Substitutions in a minibinder against a Bacteroidales DUF1016 protein

The target, a DUF1016 domain-containing protein or possibly one domain of it: MKENNITVDKAVQTIKGAILRAQAQASQSSNAIQLSLYYGIGRFVSINLQQAHWGTKALDNISDRLQRELPGLRGFSSGNLKKMRIFYEEWQCLSIGSPLANQLQQLENKIEEGVEIGERTLLCINRPIESADLRIEDFVGISFTHHMEILHKTTTLDERIYYIHQVNLHHWNKYVLRKYLSDDLYHHQGNMPNNFPKAIPDIKQSMKTISMFKDEYLLDFINTENLGQEVEDIDERVVEQEIVRNMRDFILQFGKDFIFMGNQYRVVLEGEEMFIDLLFFSRELAAMVAVELKYGKFKPSYLGQLCTYLQALDLTVKKPHENPSIGIVLCKEMNKAFVDIVVRNYDSPMGVATYKTKQDMPEELQKALPDLDKMKDLFCKSL

The starting binder, 63 residues long: MTEQQKKDLEKIRKVFGEDVKVKSALDFGDFFTLFLFKDQKTKKWYFLAFAPDGKVLDILRFS

The site was mostly helical. The binder laid its strands across it, with L26, F28, F31 and F32 against a surface that included target A18, L37, G40 and F44. All structures here were computed, so every effect on binding is a prediction, not a measurement. Each variant was compared with the baseline, the best design up to that point. Substitutions always refer to the binder.

The predicted effect of Y46K on binding was a large reduction. The tyrosine, on the third strand, had hydrogen-bonded to target N126, which the lysine only grazed. A flexible, charged chain was probably a poor stand-in for the rigid ring and its hydroxyl.

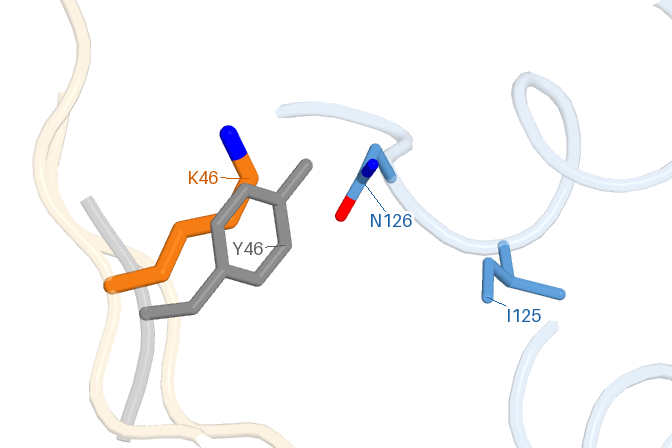
Y46K beside target I125 and N126, with the old side chain gray, the new one orange and target residues blue. Dashes in these pictures mark polar contacts in a single prediction; only those that persist from model to model count as bonds in the text.

Carrying L34S and S63E, the binder fell far short of the baseline in predicted binding, and could not be placed reliably. Its L34 had rested against target Y39, and its terminal S63 had hydrogen-bonded to the backbone of target L134. Serine offers little hydrophobic surface, and glutamate might be repelled by target D133, so either could have contributed.

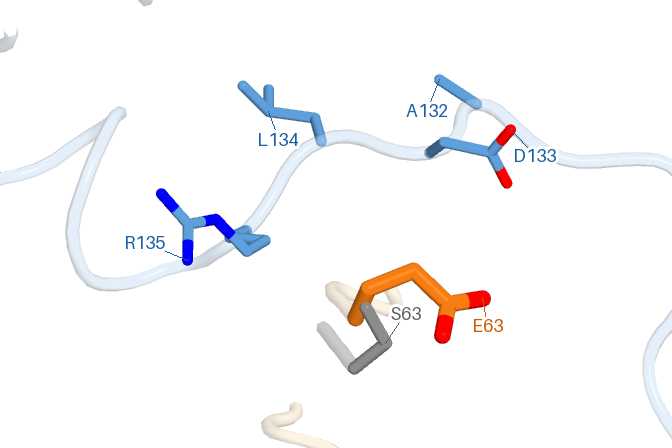
S63E with target D133, L134 and R135.

K11R, A25V and F62L together left a much weaker binder in the model, again with an uncertain pose. Originally, K11 formed a salt bridge with target E108, the A25 backbone bonded to target Q25, and F62 lay against target L134, I136 and F139. The substitutions kept charge or hydrophobicity but changed shape, and none could be singled out.

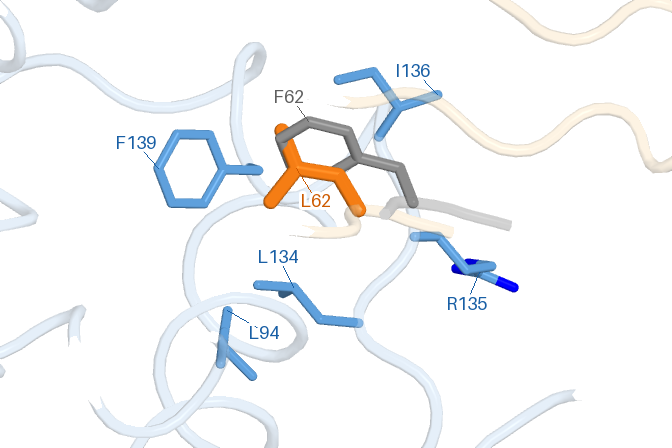
F62L with target L134, I136 and F139.

According to the model, K23L, L34V and R61N likely diminished binding. Leucine kept the lysine's contact with target A32, but the shorter valine and asparagine only brushed target Y39 and L100, respectively. The salt bridge from binder D30 to target K10 also disappeared. These looser contacts may explain the decline.

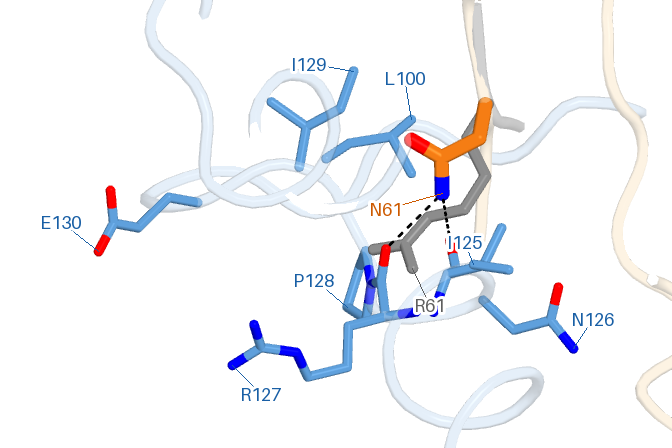
R61N with target L100, N126, R127 and I129.

The computed effect of F28M with L60F was a steep reduction. F28 had covered target A18, G40 and I41, whereas methionine found no stable partner. F60 kept the leucine's contact with target Y39 and added W91, but the first strand lost its hydrogen bonds to target Q25. Either losing one ring or accommodating the other may have shifted the binder.

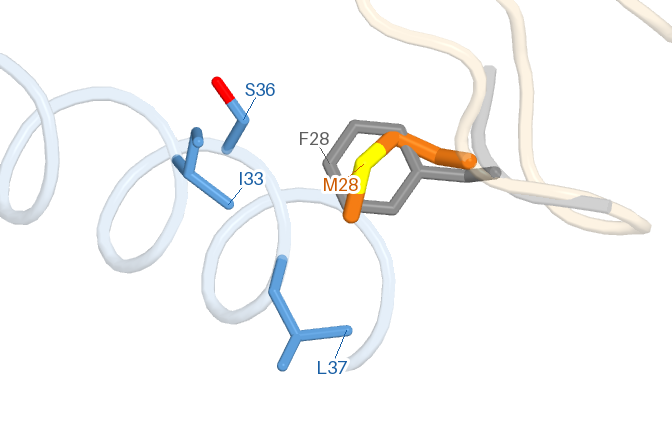
F28M with target I33, S36 and L37, the old binder overlaid on the new pose.

A variant with T42N, D58E and L60E badly underperformed the baseline in predicted binding, and its placement was unreliable. Binder T42 had hardly reached target N126, but D58 had formed a salt bridge with target R43 and a hydrogen bond with Y88. Lengthening that acid could have spoiled the geometry, while E60 put a charge where leucine had met target Y39.

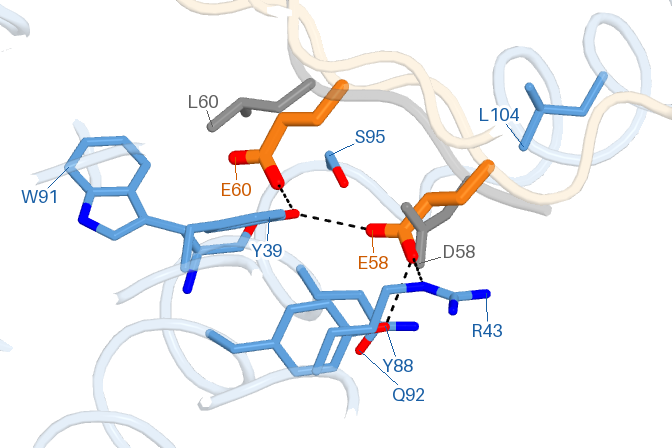
D58E and L60E with target Y39, R43, Y88 and W91.

Y46A and R61M made the binder a weaker one by prediction. Alanine could not replace the hydrogen bond to target N126, and methionine gave up the arginine's contact with target L100 for a glancing one with S98. Binder F28 newly reached target T14, apparently without making up the loss.

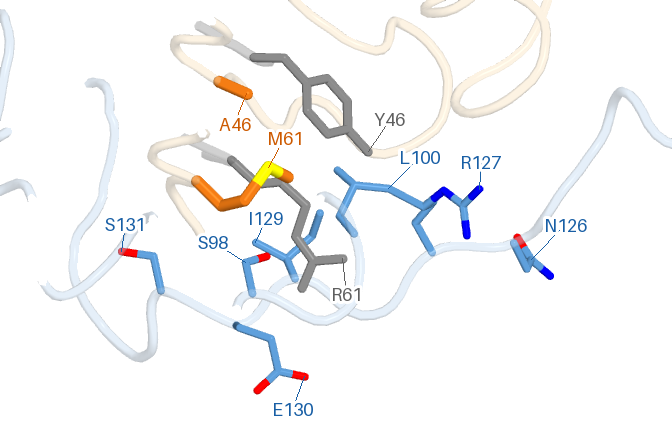
R61M and Y46A with target S98, L100, N126 and I129.

Y46N alone likely diminished binding in the model. Although asparagine can hydrogen-bond, it held no lasting contact with the target, and binder F31 lost touch with target I6. With lysine, alanine and asparagine all falling short, tyrosine's size and shape seemed to matter more than polarity alone.

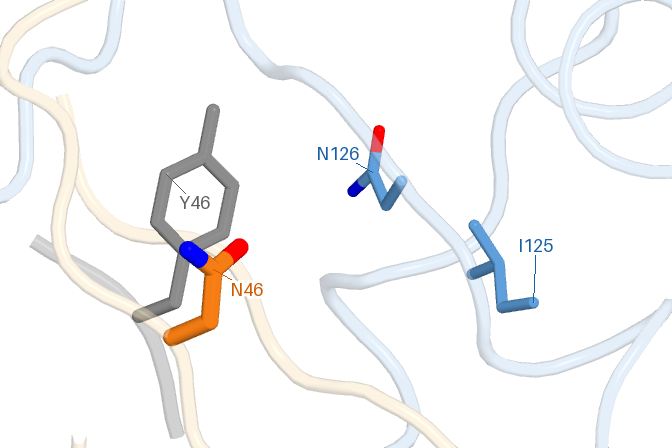
Y46N with target I125 and N126.

The predicted effect of A25K was a reduction. The backbone hydrogen bond to target Q25 survived, and binder F28 gained target T14, so the contacts did not explain the result. Repulsion from nearby target R21 was one possibility.

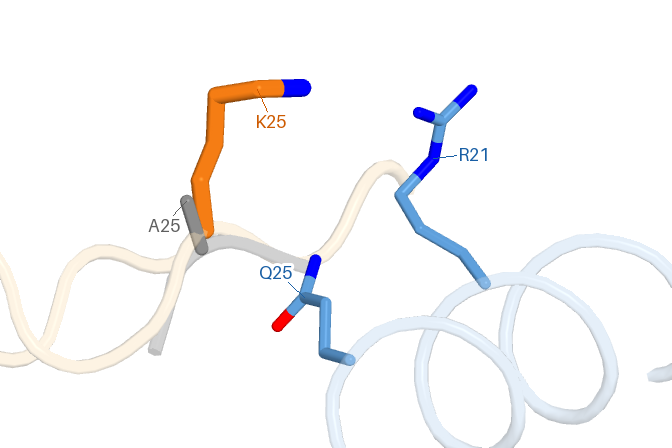
A25K with target R21 and Q25.

With S24F, the binder trailed the baseline by a wide margin in modeled binding. The serine had hydrogen-bonded to target Q25, while the phenylalanine lay against target A32, I33 and S36 instead. Added hydrophobic contact apparently did not pay for the lost bond or for the ring's bulk.

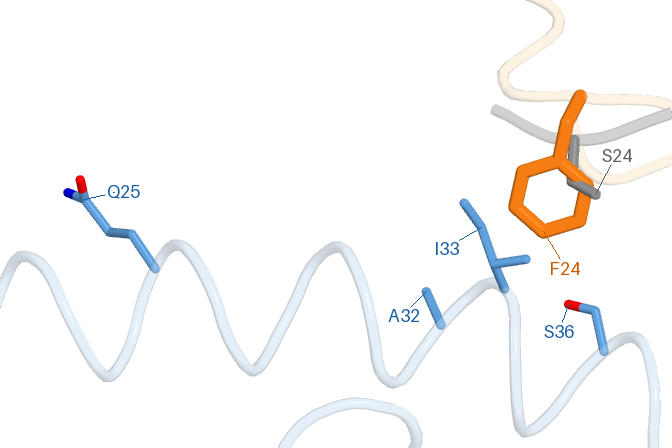
S24F with target Q25, A32, I33 and S36.

V15Y produced a stronger predicted binder. The valine, on the binder's helix, had only skimmed target L107 and L122. Tyrosine reached against target L104 and L107 and hydrogen-bonded to E108, plausibly suiting a hydrophobic patch with an acidic rim. Binder R61 also gained target I129. This variant became the baseline.

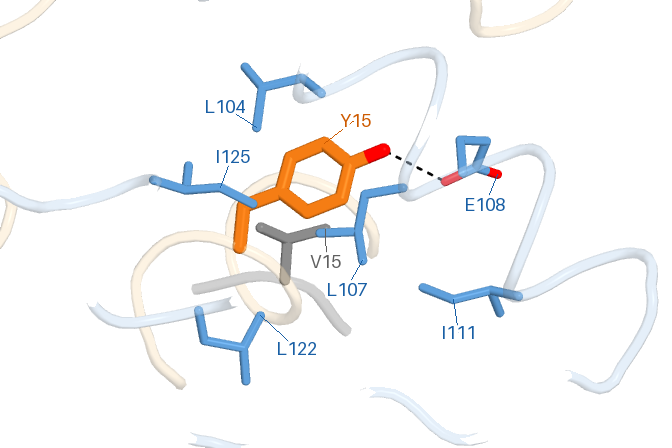
V15Y with target L104, L107, E108 and L122.

From the model's account, F50Y and R61Q likely enhanced binding. Neither ring at binder position 50 touched the target consistently, and glutamine traded the arginine's contacts with target I96, P128 and I129 for a faint one with S131. Elsewhere, binder L34 gained target S36 and binder S63 formed a backbone bond with target I136, while binder D58 lost its bond to target Y88, among other losses. The contacts gave no clear reason for the gain. Both substitutions were carried forward.

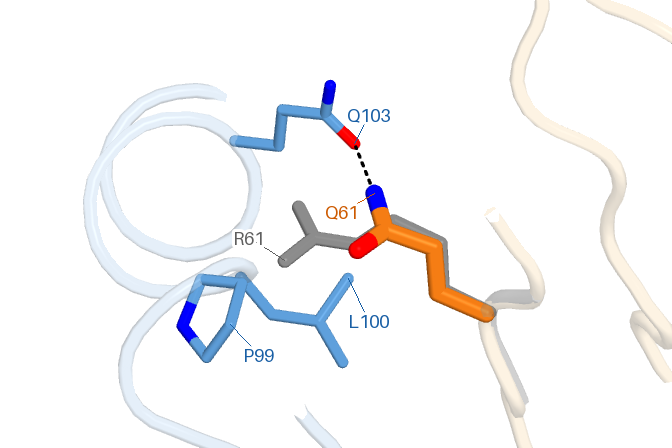
R61Q with target P99, L100 and Q103, the old binder overlaid on the new pose.

The computed effect of Y15V, K23L and F62R was an improvement, and this variant became the baseline. The restored valine met target L104 and L107, where the tyrosine had by then retained only L107. Leucine kept target A32 and added I136, a sensible hydrophobic pairing. Arginine left the phenylalanine's patch around target F139, hydrogen-bonding to the backbone of target L94 and lying against L157. Binder F16 and L36 gained target L104 and I136, respectively, though the new S63 bond was lost. The binder seemed to have settled differently, and no single substitution could take the credit.

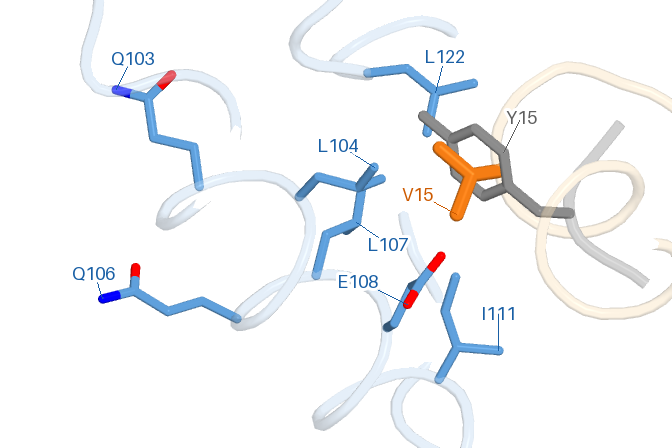
Y15V with target L104, L107 and E108.

Carrying D58G, the binder greatly underperformed the baseline in predicted binding, with no dependable pose. In this baseline, the aspartate on the fourth strand paired with target R43 and again hydrogen-bonded to Y88. Glycine can make neither side-chain interaction and may also have loosened the strand.

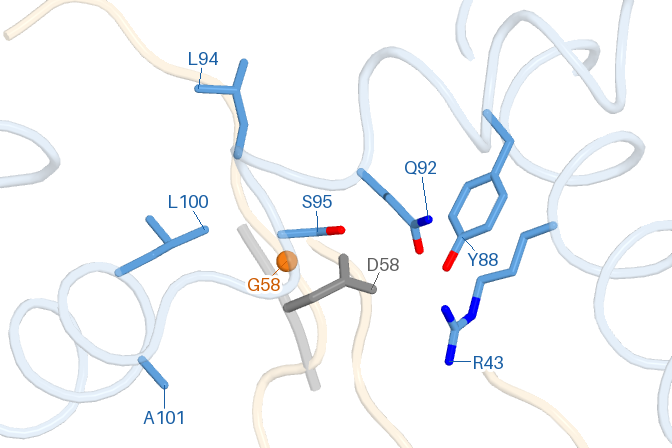
D58G with target R43, Y88 and Q92.

D27N left an about equally good binder by prediction, and the baseline was kept. The aspartate had lain against target R21 and bonded to it through the backbone, whereas asparagine made no persistent contact. That interaction, and the negative charge, apparently contributed little.

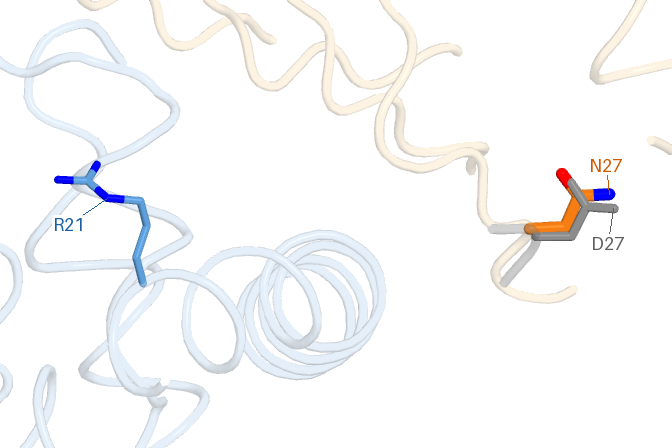
D27N with target R21.

In the model, L26A and F47Q likely diminished binding sharply, and the pose became uncertain. L26 had nestled among target R21, A22, S36 and L37, and F47 against target S36, Y39 and F139. Shrinking one and making the other polar probably stripped hydrophobic surface from the middle of the interface, though their shares could not be separated.

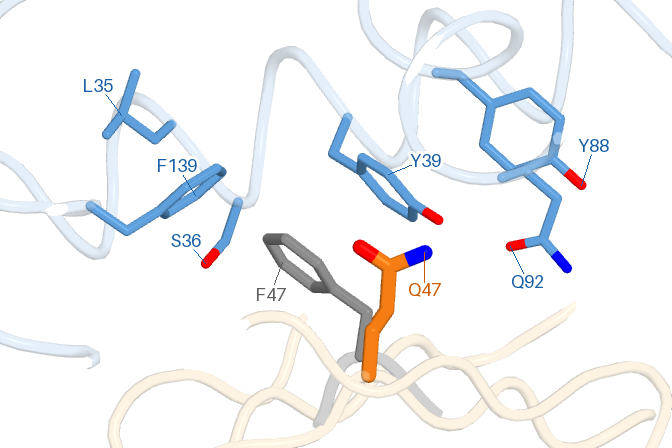
L26A and F47Q were made together, and F47Q is drawn with target S36, Y39 and F139, the variant overlaid on the earlier design's pose.

The best design carried K23L, F50Y, R61Q and F62R, with valine back at position 15. Its predicted binding was far better than the start's, and its interface was modeled with confidence.

Its sequence: MTEQQKKDLEKIRKVFGEDVKVLSALDFGDFFTLFLFKDQKTKKWYFLAYAPDGKVLDILQRS

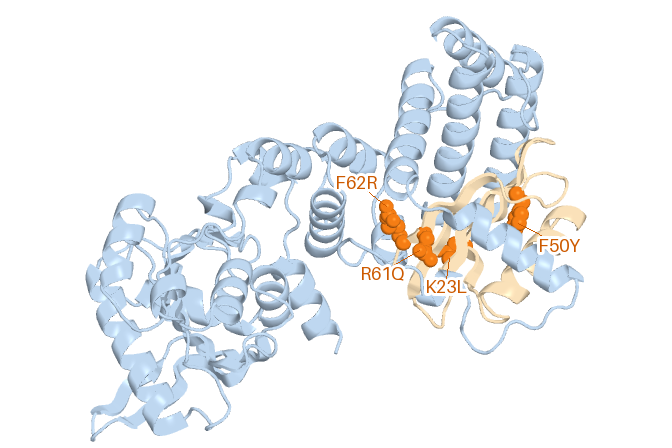
The final complex, with the target pale blue, the binder pale orange and side chains that differ from the start as orange spheres.

The predictions favor a broad hydrophobic face, with binder L26, F28, F31, F32, L34, F47 and L60 covering the target surface around A18 and S36 to F44. Those that were altered changed only in combinations, so their individual weights remain uncertain. Single substitutions argue more directly for aspartate at binder position 58, facing target R43 and Y88, and for keeping binder S24 and A25. They also support tyrosine at 46, although it was not a contact in the final model.

At the edges, the predictions favor hydrophobic binder residues at 15 and 23, against target L104, L107 and I136. The best design also had Y50 bonded to target E108, Q61 against target L100 and I129, and R62 bonded to the backbone of target L94, none of them tested alone. Binder position 27 tolerated losing its charge. The predictions disfavor shrinking the central hydrophobic side chains or making them polar, removing the acid at 58, and placing a bulky ring at 24 or a lysine at 25.